The target is a BolA family transcriptional regulator from Chromatiales.

Here is its sequence: MTTRAQWIEETLRDALAPTHLEITDESGQHAGDRVESHFRVVVVSDRFEGQMLIKRHRLTQDPLKSAFEQGMHALALHTYTPAEWAERQDAPASPPCRGGGH

And here is the starting minibinder: VNKADVLRYMREFVAYLKRIGTSEDTRYFVRLFNDIISDIENTDSPAIIRRDVFYFTDQAWSHGREGERYSALILNAAAQ

Every structure and outcome you'll see is computed rather than measured, with each effect coming from a comparison of predicted interfaces.

Our first trial is Gln59Ile, in the binder's third helix. According to the structural model, it decreases binding. Gln59 hydrogen-bonds to the backbone of the target's Leu75 and Leu77, along a strand. Isoleucine's side chain cannot make those bonds, which may be why the model no longer places the binder with confidence. The starting design remains the parent sequence.

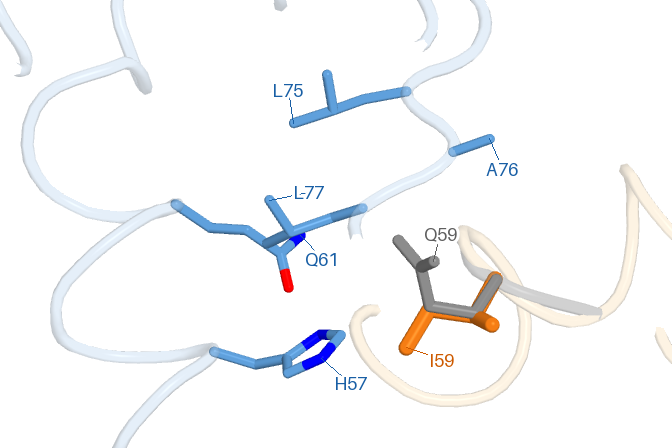
Gln59Ile is overlaid on the parent's pose near target His57, Leu75 and Leu77, with the old side chain gray, the new one orange and target residues blue. Throughout, dashed lines are the polar contacts of just the one model drawn; only those that persist from model to model count as bonds in the text.

Next is Ile36Arg, in the binder's second helix. Honestly, this mutant looks like a step backward in the prediction. Ile36 rests against the target's Ile54, one hydrophobic side chain on another. A long, charged arginine probably suits that spot poorly, though the model gives no reliable arrangement to inspect. We keep isoleucine.

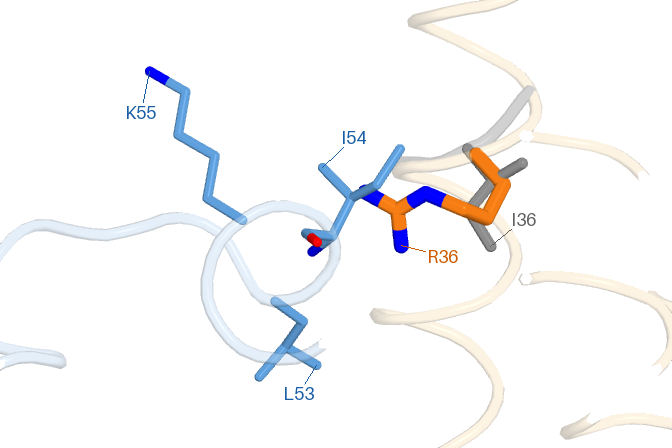
Ile36Arg is superimposed on the parent's pose beside target Leu53, Ile54 and Lys55.

With Phe29Gln, also in the second helix, predicted binding holds about level. The binder's phenylalanine lies against the target's His78, whereas glutamine only grazes that residue and neighboring Leu77. In this background, then, the ring seems dispensable. The parent sequence stays as it is.

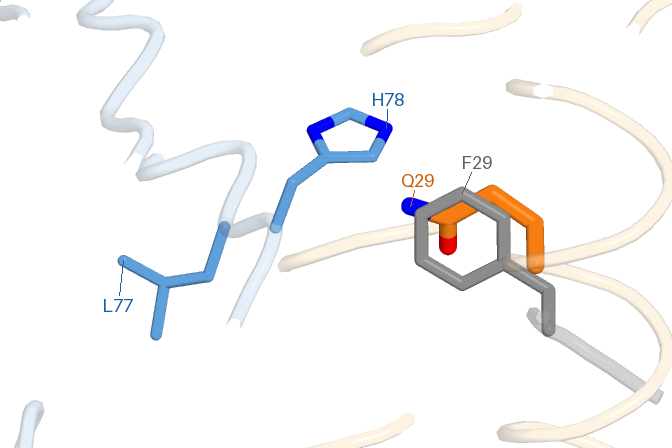
Phe29Gln is shown with target Leu77 and His78.

For Trp61Arg, in the third helix, the computed binding outcome against the parent sequence is a large gain. Tryptophan has no consistent partner, but arginine lies along the target's His73 and hydrogen-bonds to its backbone. A flexible hydrogen-bond donor plausibly suits this loop better than a rigid ring does. Elsewhere, the binder's Ser62 now meets the target's Ala76, and the binder's Glu68 both touches and hydrogen-bonds to His73. We carry Arg61 forward.

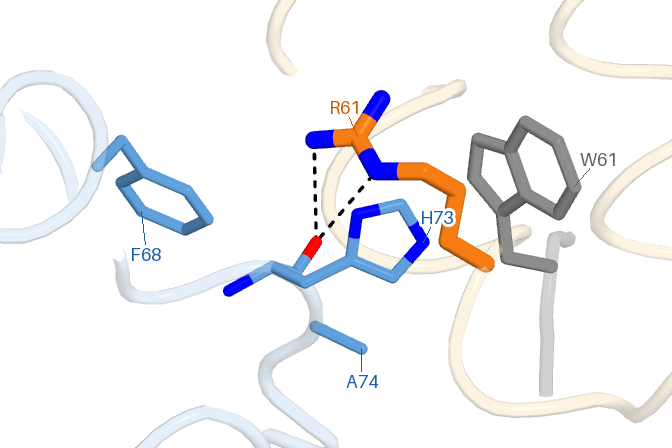
Trp61Arg appears beside target Phe68, His73 and Ala74.

According to the structural model, Tyr55Gln, in the same helix, sharply decreases binding. Tyrosine stretches across Arg58, Gln61 and Asp62 on a target helix and hydrogen-bonds to Asp62. Glutamine bonds instead to the target's Arg58 and Ile54 backbone, and other contacts shift, with binder Asp52 gaining a salt bridge to Arg58. Apparently these new polar contacts cannot replace what tyrosine provides, so Tyr55 stays.

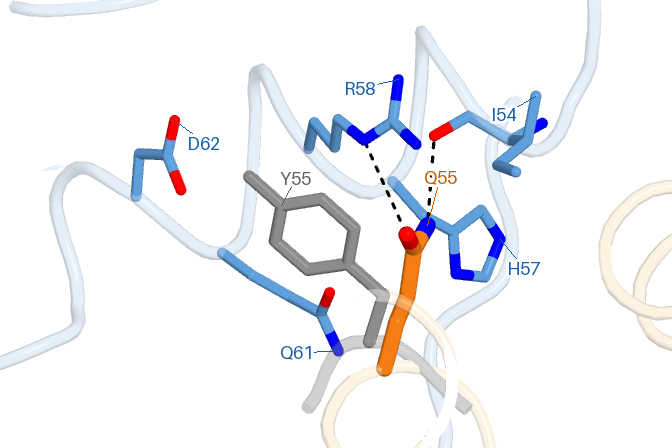
Tyr55Gln is drawn with target Ile54, Arg58, Gln61 and Asp62.

Now take Glu68Asp, in the binder's fourth helix. Frankly, the modelled mutant looks like a big step backward. Glutamate touches the target's His73 and hydrogen-bonds to it, while aspartate hardly reaches it. The charge is the same and the side chain just one carbon shorter, so reach is the likely issue. We keep glutamate.

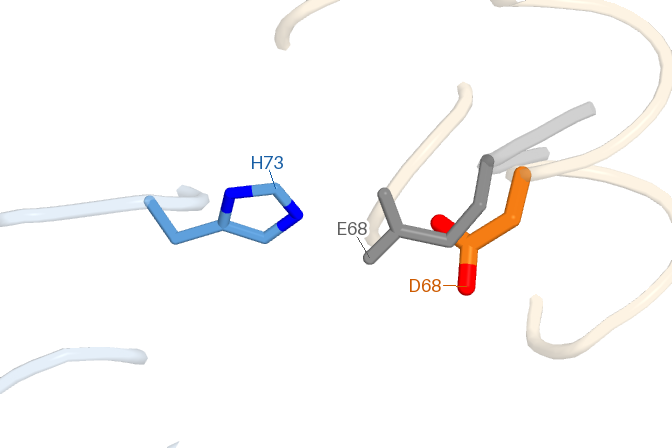
Glu68Asp is shown next to target His73.

Back in the second helix, predicted binding with Phe29Asn worsens. In the current parent, Phe29 contacts the target's Ala76 as well as His78. Asparagine only brushes His78, and binder Gln59 loses its hold on target His57 and the Leu75 backbone. Why is glutamine tolerated here earlier? Perhaps its extra length helps, or perhaps the ring matters more once Arg61 is present. The parents differ, so we can't tell. Phe29 stays.

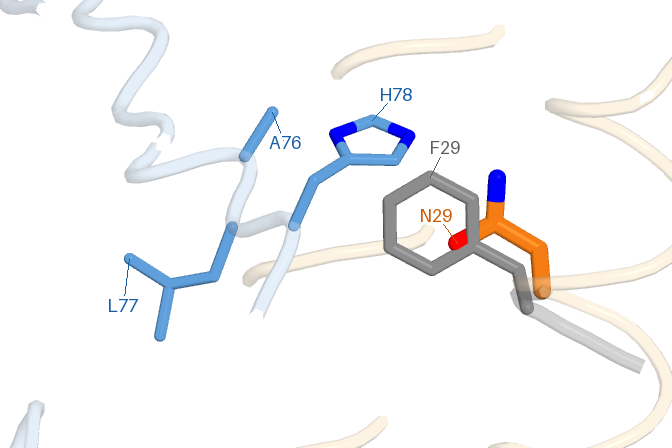
Phe29Asn is pictured with target Ala76, Leu77 and His78.

For Asp52Lys, in the third helix, the predicted outcome relative to the parent sequence is a large loss. Asp52 sits at the fringe of the target's Ile54 and Arg58, so direct contacts explain little, and the lysine variant has no dependable placement. One possibility is that a positive charge near Arg58 is repelled. We retain aspartate.

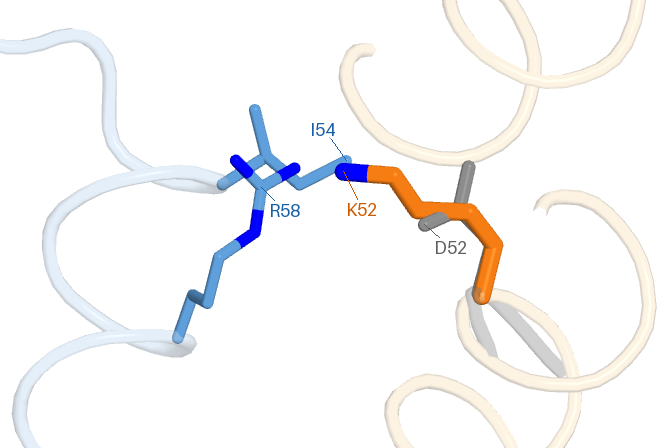
Asp52Lys is laid onto the parent's pose near target Ile54 and Arg58.

According to the structural model, Phe54Tyr, also in the third helix, increases binding. The substitution adds a hydroxyl to the ring, yet both residues make only glancing contact with the target's Gln61. The contacts don't explain this gain. Tyr54 joins Arg61 in the parent sequence.

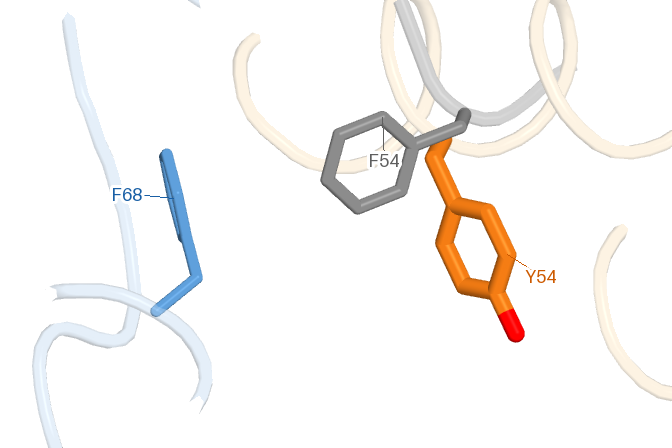
Phe54Tyr is displayed with target Phe68.

The next trial is Tyr55Trp, and honestly, in the model it looks like a major setback. Tryptophan still leans on the target's Arg58 but gives up Gln61 and Asp62, hydrogen bond included. Binder Asp35 also loses its bond to the backbone of target Leu53. The larger ring seems unable to reproduce tyrosine's fit along the target helix, and we leave it behind.

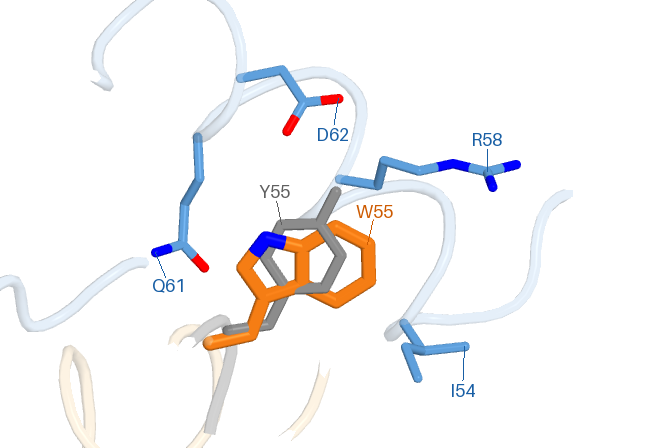
Tyr55Trp is shown among target Ile54, Arg58, Gln61 and Asp62.

With Asp25Tyr, early in the second helix, binding is expected to worsen. In this parent, aspartate hydrogen-bonds to the target's His78. Tyrosine replaces that bond with packing against His78 and the target's Pro95. This suggests that a small polar partner is worth more here than added surface, and Asp25 stays.

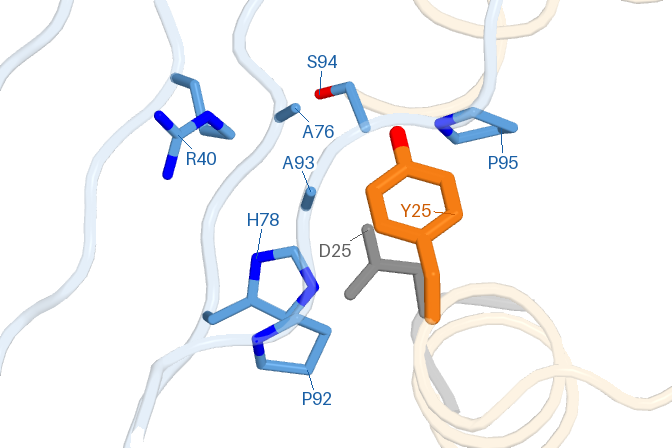
Asp25Tyr appears with target residues including Arg40, His78 and Pro95.

For Tyr55Phe, the modelled binding outcome, compared with the parent sequence, is a large loss. This is a clean comparison, because only the hydroxyl goes. The ring still covers the target's Arg58 and Gln61, but contact with Asp62 disappears. Binder Gln59 also trades contact with target His57 for a bond to Gln61. The simplest inference is that the hydroxyl's bond to Asp62 matters greatly. We keep tyrosine.

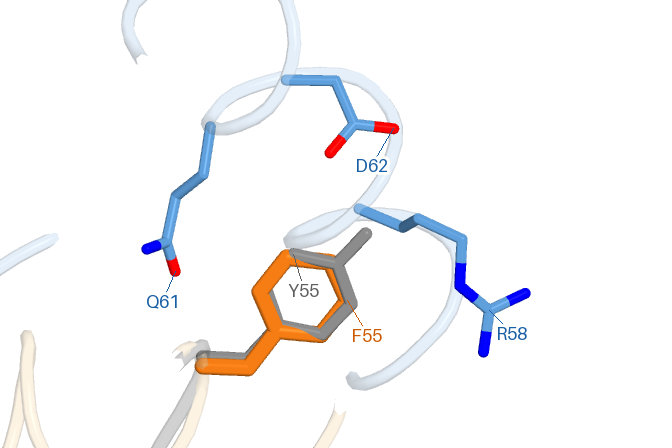
Tyr55Phe is drawn beside target Arg58, Gln61 and Asp62.

The structural model has Tyr55Ile greatly decreasing binding. Of tyrosine's partners on the target, the short, branched isoleucine retains only Arg58, and the backbone hydrogen bond between binder Asp58 and target Leu75 goes too. Like glutamine, tryptophan and phenylalanine, it makes no bond to target Asp62, which supports our reading. The parent sequence is unchanged.

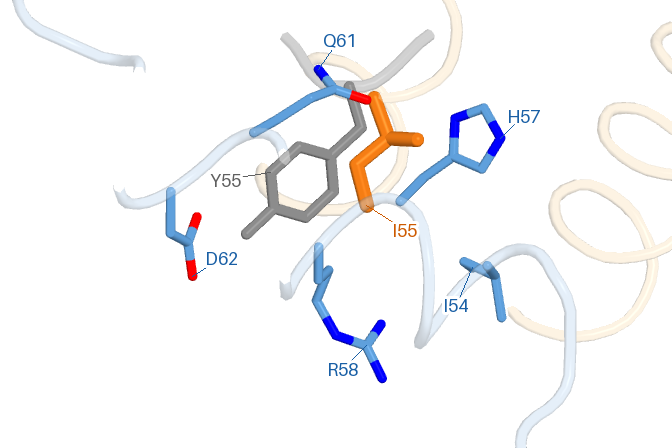
Tyr55Ile is pictured with target Ile54, His57, Arg58, Gln61 and Asp62.

About a turn along the third helix comes Asp58Phe. To be honest, the prediction looks like a step backward. Both residues touch the target's Phe68 and keep the backbone bond to its Leu75. Nearby, binder Gln59 lets go of target His57 and bonds to Gln61, while binder Arg61 picks up target Ala74. The bulky ring may be nudging its neighbors, but the contacts offer no clear cause. Asp58 remains.

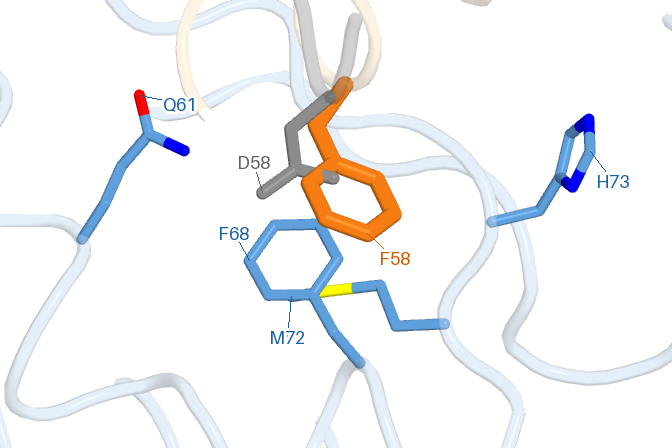
Asp58Phe is shown with target Gln61, Phe68, Met72 and His73.

Predicted binding with Asp39Pro, in the second helix, worsens sharply. Aspartate sits against the target's Ile54 and forms a salt bridge with its Arg58. Proline sustains neither contact, and binder Asp25 loses its bond to target His78. Proline also tends to disrupt helices, so both lost charge and backbone strain could contribute. We keep aspartate.

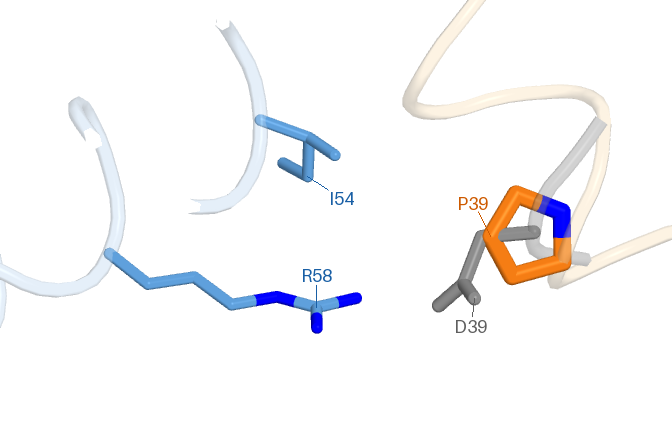
Asp39Pro appears next to target Ile54 and Arg58.

For Arg31Phe, in the same helix, the computed outcome against the parent sequence is a heavy loss. Arginine lies against the target's Leu53, a reminder that its long carbon chain can serve as a packing surface. Phenylalanine scarcely meets that leucine, perhaps because a rigid ring can't follow the same path. Arg31 stays.

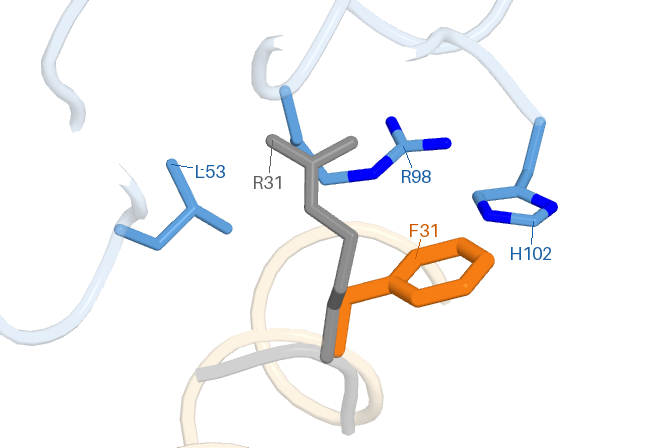
Arg31Phe is drawn with target Leu53, Arg98 and His102.

According to the structural model, Asp39Leu strongly decreases binding. Leucine preserves contact with the target's Ile54 but cannot form the salt bridge to its Arg58. Packing around Ile54 rearranges, and binder Asp58 loses its backbone bond to target Leu75. Since leucine is comfortable in helices, the missing salt bridge is the likeliest explanation shared with proline. We keep Asp39.

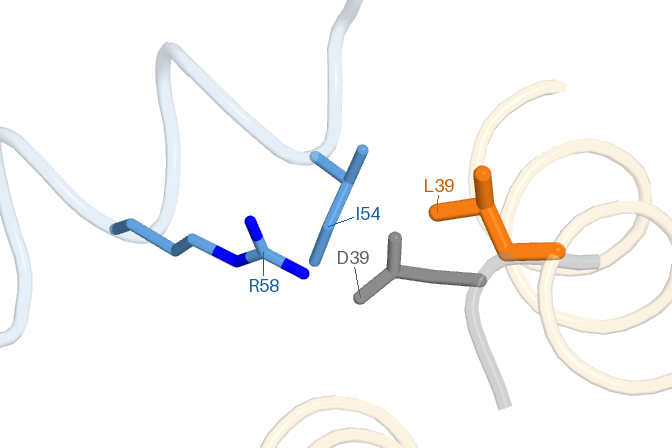
Asp39Leu is displayed beside target Ile54 and Arg58.

So the best design in this series is Phe54Tyr/Trp61Arg. It is predicted to bind far better than the starting design, and its interface is modelled with confidence.

Here is its sequence: VNKADVLRYMREFVAYLKRIGTSEDTRYFVRLFNDIISDIENTDSPAIIRRDVYYFTDQARSHGREGERYSALILNAAAQ

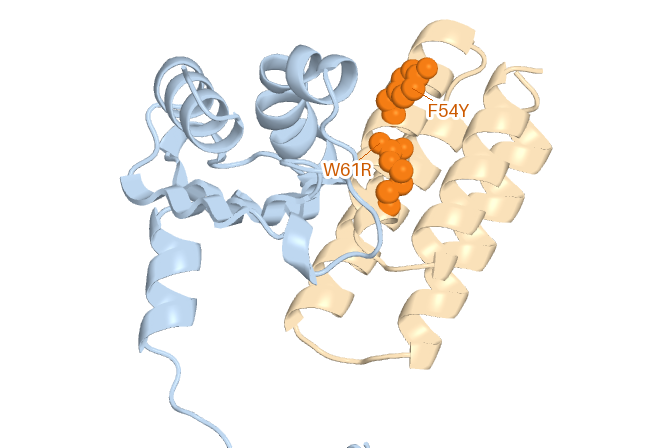
The whole final complex shows the target in pale blue and the binder in pale orange, with the Phe54Tyr/Trp61Arg side chains as orange spheres.

What does this target want from a binder? Along the binder's second helix, the predictions favor side chains that cover the target's Leu53 and Ile54, namely the long chain of Arg31 and the hydrophobic Leu32 and Ile36. They favor aspartates on either side, at binder position 25 for target His78 and at 39 for target Arg58. The binder's Phe29 is the safer choice against the target strand. Its Tyr28 and Asp35 add packing and hydrogen bonds, although they, like Leu32, go untested.

On the third and fourth helices, the predictions favor polar groups with enough reach. That means binder Tyr55, with its hydroxyl on target Asp62, binder Gln59 bonding to the target's strand backbone, and binder Arg61 and Glu68 together engaging target His73. Tyrosine is also preferred at binder position 54, for reasons the contacts don't reveal.

As for what to avoid, the predictions argue against positive charge at binder positions 36 and 52, a shorter side chain at 68, and aromatic rings at 25, 31 and 58. They also argue against giving up the salt bridge at 39 or the hydrogen bonds at 55 and 59 in exchange for a more hydrophobic side chain.